# Side-chain changes in a minibinder against a CdiI immunity protein

The target is a bacterial CdiI immunity protein domain-containing protein.

Target sequence: MTRDETVIGECLRTAVEGPFFPDGELHTLLGLFREELAAVLEAWPTFHDVETQRDAVNGTLNNLLNHPHAEWASWPRYISAAPEEVAAVYERWWSANARAD

Starting binder sequence: MKKLSYEEMLEIIDKIVEHAKYARNYTDEDLKRNVERNLKYLIKVNGYEPNSEEAEERFEILYPIFFKKLKEAIAQ

The two are predicted to dock like this:
């Protein structure tokens, strides 16, 4: 896996297992159930349903970076990349995937 | 489980939109899937049988409203 794919995998695991998206908020923010997100994580960087994978990645990165969660202090415990590096990874991922019409 | 009125469901939709307004980089198709998933879940947890005539009616009425609210909030 590339470095960017490794970072995204950490973010997906953090969304599944970490404190950033409690059960009451996860589906509202991501549009996916926790078990759906876990399935994307388990198969990462592949998945049989590319639209679900895209929604999982886009929703996870968007909400970790942009949703006003109260868990910034927890970030280093779960994600080895600083928020600025994750934002750069997200921009590269989005540029590569924005044309998925 | 208590069935909510359209107005009560719109109030919940507004709360969902307020939580989601910080999102970036969603295409129209991404937003359509997000709205579809959220609205189907909202209808289900408010006591409507999936795929029933009542659930489909709520979906058809609320979907375009929810999509428009979310798209406008994110563009802000």
């Amino acid at each position: 896996m590339t470095r960017d794919e490794t970072v995204i995998g950490e973010c997906l695991r953090t969304a599944v297992e970490g404190p950033f998206f409690p059960d009451g908020e996860l589906h509202t923010l991501l549009g996916l159930f926790r078990e759906e997100l876990a399935a994307v994580l388990e198969a990462w960087p592949t998945f049989h349903d590319v639209e679900t994978q895209r929604d999982a990645v886009n929703g996870t990165l968007n909400n970790l970076l942009n949703h006003p969660h109260a868990e910034w202090a927890s970030w280093p415990r779960y994600i080895s990349a600083a928020p600025e590096e994750v934002a750069a990874v997200y921009e590269r991922w989005w540029s590569a995937n924005a044309r998925a019409d | 489980m208590k069935k909510l009125s359209y107005e009560e469901m719109l109030e919940i939709i507004d709360k969902i939109v307020e939580h989601a307004k910080y999102a970036r980089n969603y295409t129209d198709e991404d937003l359509k899937r997000n709205v579809e998933r959220n609205l189907k879940y909202l209808i289900k947890v408010n006591g409507y049988e999936p795929n029933s005539e009542e659930a489909e009616e709520r979906f058809e009425i609320l979907y375009p409203i929810f999509f428009k609210k979310l798209k406008e909030a994110i563009a802000q």

All structures and binding effects described here are computed rather than measured.

## Candidate 1: Y26P

Proline replaces Y26 in the binder's loop. The starting design, our first parent, cannot be placed reliably on the target, so the tyrosine's contacts are unknown. If Y26P is built into this binder, the target is predicted to find it a looser partner. The candidate cannot be placed either, leaving no contacts to explain the result, and Y26 stays.

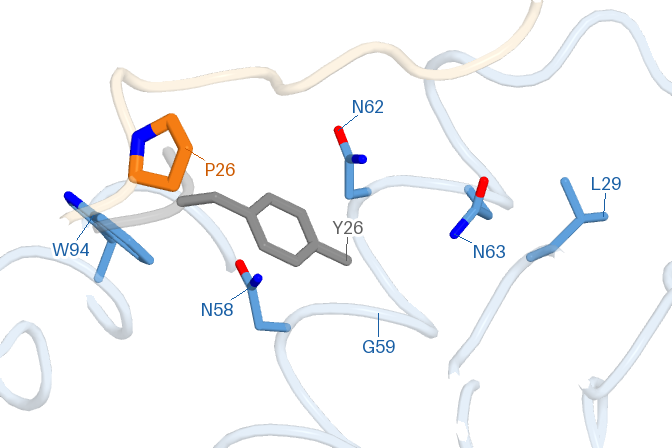
Y26P near target L29, N58, G59, N62, N63 and W94, with the old side chain gray, the new one orange and target residues blue. Each close-up shows one of several predicted models, with close polar atoms joined by dashes; the text goes by what most predictions agree on, which may be fewer bonds.

## Candidate 2: H19L

Leucine replaces H19 in the binder's first helix, where the parent again has no dependable contacts. The consequence of H19L is that predicted binding improves greatly. The binder now takes a well-defined position, with L19 against target E25, T28, L29 and H67. Leucine plausibly fits this patch better than histidine's rigid ring. This candidate becomes the parent.

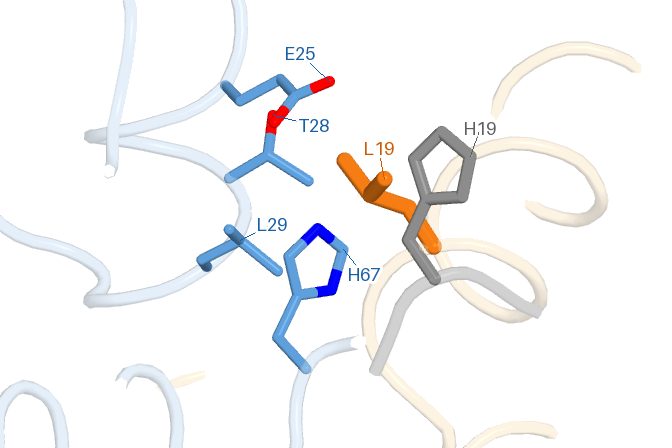
H19L with target E25, T28, L29 and H67.

## Candidate 3: N38Y

Tyrosine replaces N38, which reaches from the binder's second helix to hydrogen-bond with the backbone of target T28. Predicted affinity after N38Y stands far below that of the parent. The complex loses its defined arrangement. A short amide suits a close approach to the target's backbone, whereas tyrosine probably cannot make the same bond and may crowd the site. N38 is kept.

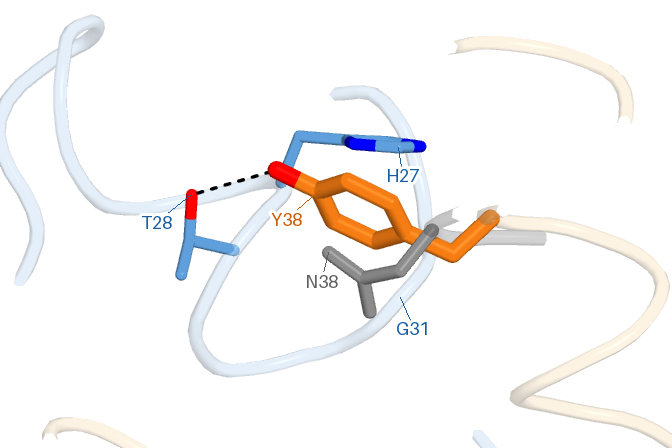
N38Y with target H27, T28 and G31.

## Candidate 4: A23I

A23, a binder loop residue that only grazes target N62, becomes isoleucine. Bearing A23I, the binder is predicted to bind much more strongly. I23 rests against target N62, suggesting that it fills space alanine leaves open. Elsewhere, binder L19 gains a backbone hydrogen bond to target H67 and binder Y26 settles against target N58, while binder N25 loses hydrogen bonds to target N58 and Y90. A23I is carried forward.

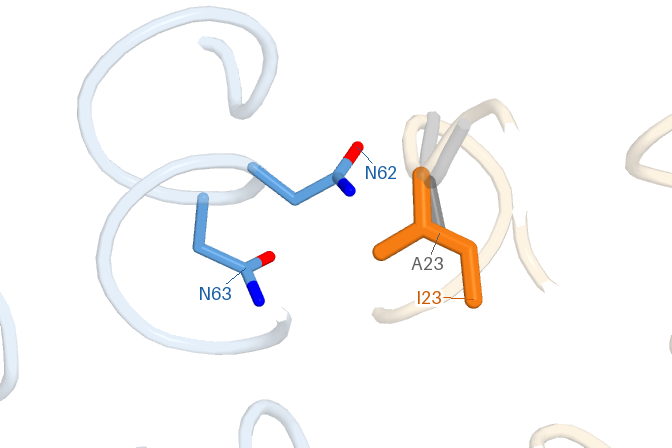
A23I with target N62 and N63.

## Candidate 5: N25L

Binder N25, lying in the loop against target Y90 and W94, becomes leucine. After N25L, the computed affinity is far lower. No reliable placement remains, so contacts cannot show why. Although aromatic neighbors might seem to invite leucine, asparagine adopts backbone angles that leucine disfavors, and it may help shape this loop. The parent keeps N25.

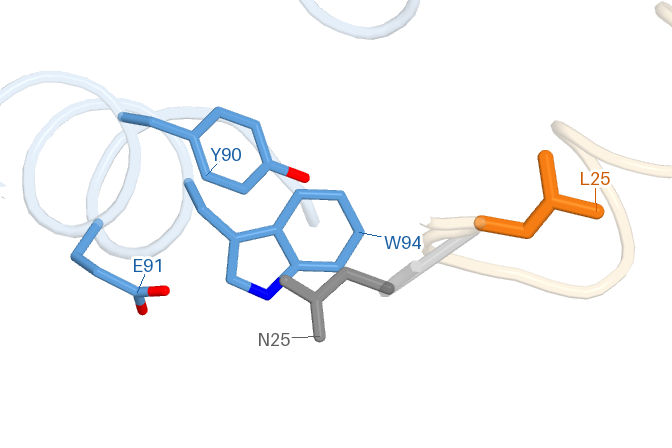
N25L laid onto the parent's pose, with target Y90, E91 and W94.

## Candidate 6: T27W

Tryptophan replaces binder T27, a loop residue touching target W94. With T27W in place, the target is expected to be engaged less well than by the parent. W27 reaches target W94, A98 and R99, and binder N25 gains a backbone hydrogen bond to target N62. However, binder Y26 loses its packing against target N58 and N62, which may cost more than the large ring gains. T27 stays.

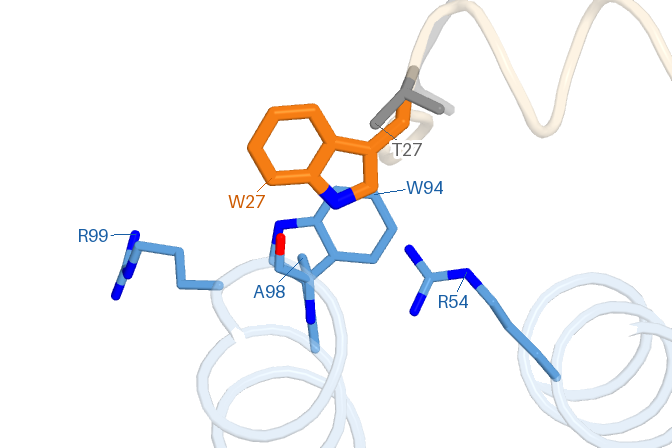
T27W with target R54, W94, A98 and R99.

## Candidate 7: N34L

Leucine replaces N34 in the binder's second helix, where asparagine only brushes target T28, L29, L30 and G31. If N34L is introduced, the target is predicted to find the binder a tighter partner. L34 packs against target L30. The likely benefit is a nonpolar contact in place of an amide that has no hydrogen-bond partner on the target. N34L joins the parent.

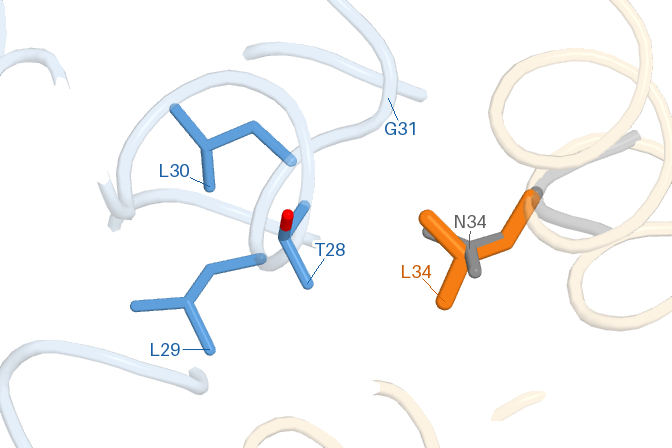
N34L with target T28, L29, L30 and G31.

## Candidate 8: R24Y

Binder loop residue R24, whose backbone hydrogen-bonds to target N62, becomes tyrosine. The result of R24Y is that predicted binding roughly holds. Y24 keeps that bond and lies against target N62, N66 and Y90. Binder Y22 gains a backbone hydrogen bond to target N66 and binder R33 a salt bridge to target E51, while binder R37 loses its bond to the backbone of target G31. Position 24 may contribute mainly through its backbone. R24 is retained.

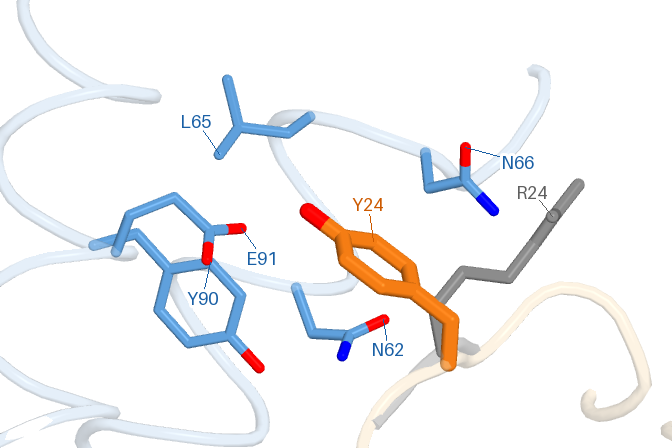
R24Y with target N62, L65, N66, Y90 and E91.

## Candidate 9: L34E

Glutamate replaces binder L34, the second-helix residue resting on target L30. Modelled affinity after L34E falls far below the parent's. The binder no longer has a dependable position. Burying a charge against leucine is probably costly, and the acidic residues on this face of the target may add repulsion. Of the side chains compared here, nonpolar ranks above neutral polar, with acidic last. L34 stays.

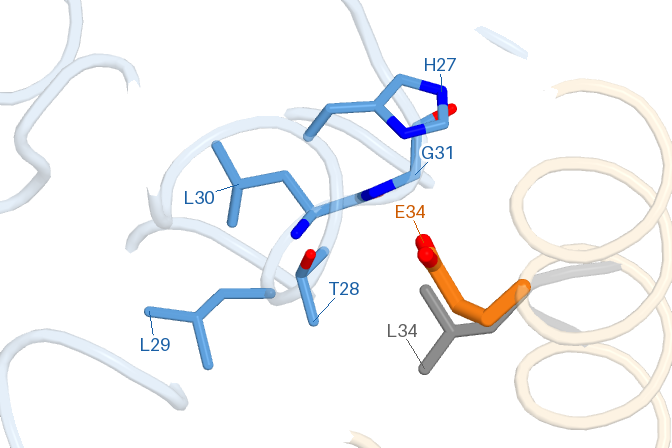
L34E laid onto the parent's pose, with target H27, T28, L29, L30 and G31.

## Candidate 10: L19P+Y26E

Proline replaces binder L19, which packs against target E25, T28, L29 and H67, and glutamate replaces binder Y26, which lies on target N58 and N62. Bearing both changes, the binder is predicted to bind much less strongly.

P19 preserves the backbone hydrogen bond to target H67 but loses the packing. Binder E26 hydrogen-bonds to target N58 and N62 instead of covering them, and binder L34 leaves target L30. Proline may distort the first helix, and the new bonds may poorly replace a ring, but the two effects cannot be separated. Neither change is kept.

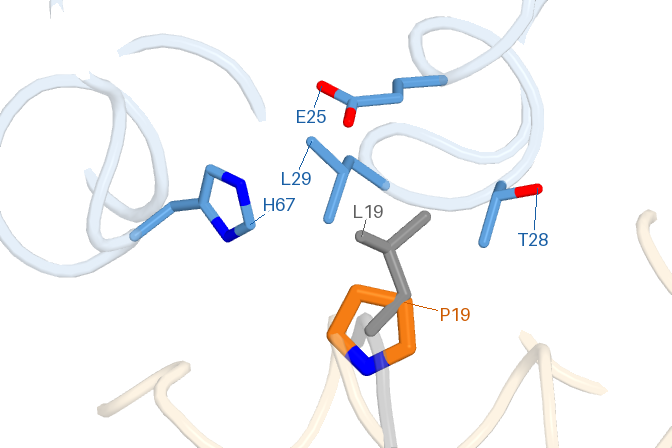
L19P with target E25, T28, L29 and H67.

## Candidate 11: L19Q

Binder L19, in its patch of target E25, T28, L29 and H67, now becomes glutamine. After L19Q, the predicted affinity is about the same. Q19 packs only against target T28 and keeps the backbone bond to target H67. Leucine's advantage over histidine therefore seems to owe more to shape or helix compatibility than to hydrophobicity. The parent keeps L19.

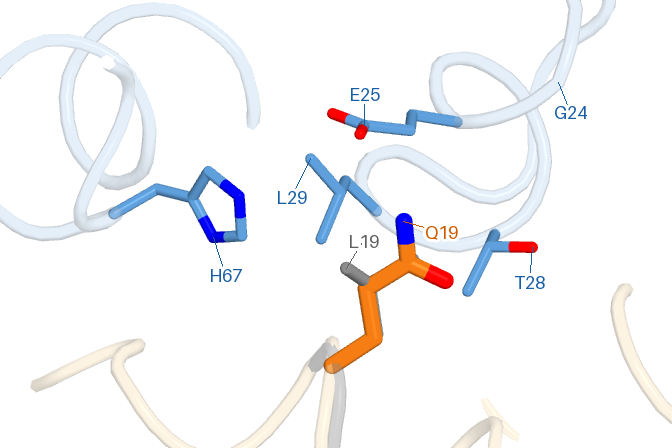
L19Q with target G24, E25, T28, L29 and H67.

## Candidate 12: I16V

Valine replaces I16, which contacts target T28 from the binder's first helix. With I16V in place, the target is predicted to be engaged about as well as by the parent. V16 still reaches target T28, so isoleucine's extra carbon appears to add little. The change is not carried forward.

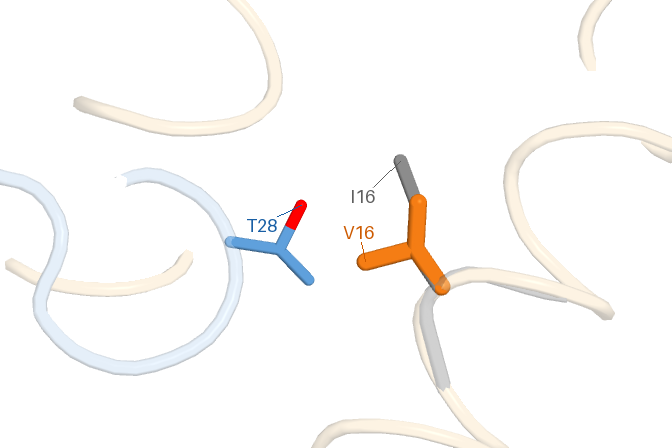
I16V with target T28.

## Candidate 13: M1S+I16L

Serine replaces the binder's terminal M1, which has no lasting target contact, and leucine replaces binder I16 beside target T28. If M1S+I16L is engineered into the binder, the target is expected to find it a tighter partner. S1 makes no steady contact either, and L16 still touches target T28, so the contacts do not explain the gain. Leucine favors helices more than isoleucine or valine does, which may help, but neither change is tested alone. Both enter the parent.

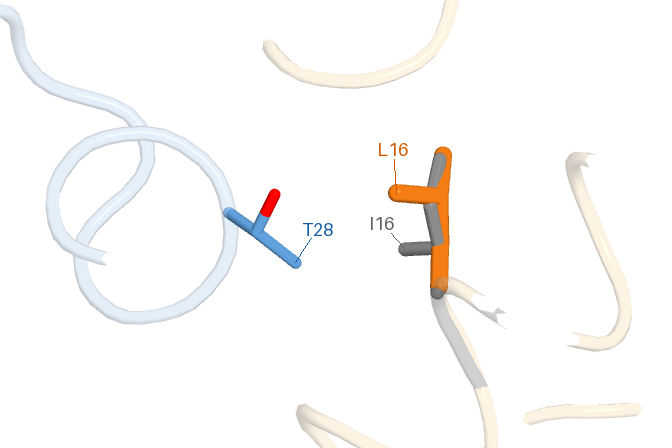
I16L with target T28.

## Candidate 14: E29R

Arginine reverses the charge of E29, which lightly touches target D101 from the binder's second helix. As for the effect of E29R, computed binding holds about steady. R29 forms a salt bridge with target E51, and binder L19, N25 and Y26 gain contacts with target H67, W94 and G59, respectively. Binder D30, though, loses its hydrogen bond to target N58. These shifts may cancel, and salt bridges exposed to water often add little. E29 stays.

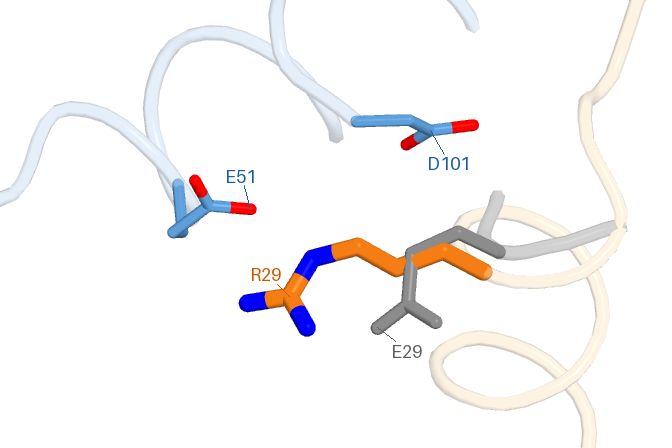
E29R with target E51 and D101.

## Candidate 15: Y41H

Histidine replaces Y41, which sits in the binder's second helix against target H27 and F33. Predicted affinity after Y41H stands roughly level with the parent's. H41 meets the same target residues, suggesting that a smaller ring is enough for this contact. The parent retains Y41.

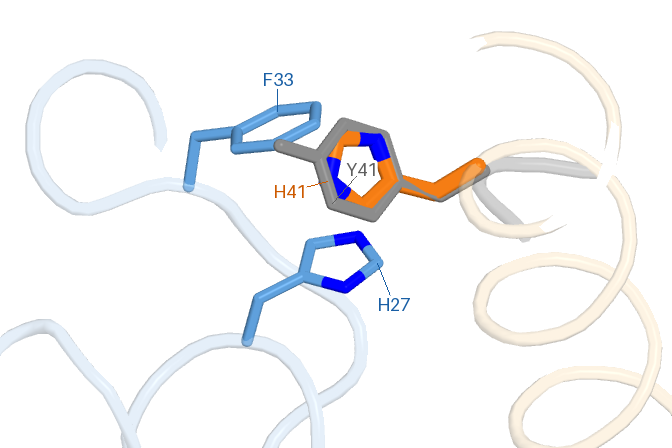
Y41H with target H27 and F33.

## Candidate 16: Y22L

Binder Y22, a loop residue lying against target H67 and P68, becomes leucine. Bearing Y22L, the binder is predicted to hold the target far less strongly. L22 touches target P68 but misses H67. Binder D30 loses its hydrogen bond to target N58, and binder R37 loses its bond to the target G31 backbone and its salt bridge with target E36.

New contacts from binder N25 to target W94 and from binder R33 to target E51 do not make up the difference. The flat tyrosine ring probably helps orient the wider interface. Y22 is kept.

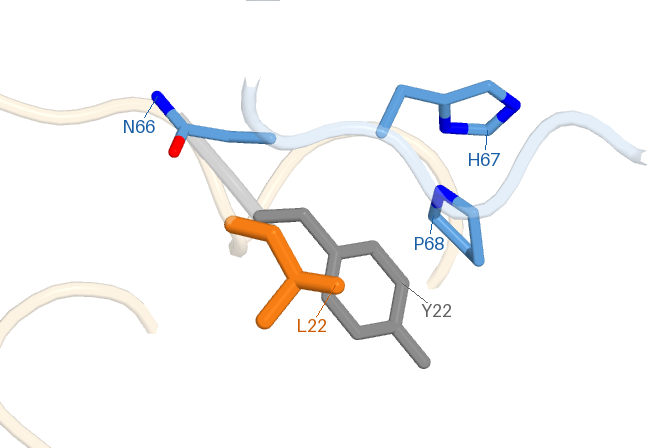
Y22L with target N66, H67 and P68.

## The design with M1S+I16L+H19L+A23I+N34L

Candidate 13 ranks best overall, with a confidently modelled interface and predicted binding far above that of the start.

Final binder sequence: SKKLSYEEMLEIIDKLVELAKYIRNYTDEDLKRLVERNLKYLIKVNGYEPNSEEAEERFEILYPIFFKKLKEAIAQ

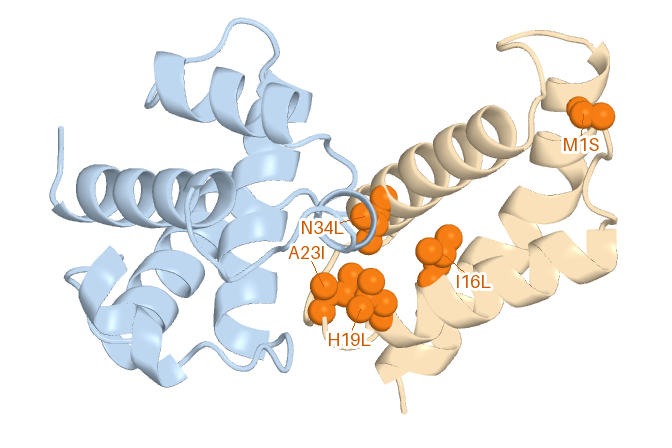
The final complex, with the target pale blue, the binder pale orange and side chains that differ from the start as orange spheres.

## What this target wants from a binder

The predictions favor well-fitted, medium-sized side chains along target T28 to L30. Binder position 19 does much better with leucine than histidine, and glutamine serves about as well as leucine. Position 34 favors nonpolar leucine against target L30, while position 38 favors asparagine, bonded to the backbone of target T28. Binder position 16 accepts several aliphatic residues, with leucine ranking highest in the company of M1S.

In the binder's loop, the predictions favor tyrosine at 22 against target H67 and P68, isoleucine over alanine at 23 against target N62, and retention of binder N25, Y26 and T27. Binder positions 24, 29 and 41 each tolerate the alternative tried. Binder R33 and R37 form modelled salt bridges with target D55, and R37 also with target E36, although no candidate changes either arginine.

The predictions disfavor large aromatics at binder positions 27 and 38, glutamate at 34, leucine at 22 or 25, proline at 26, and the pair L19P+Y26E. Added contacts alone do not ensure better predicted binding, so judge each change also by what it disturbs elsewhere.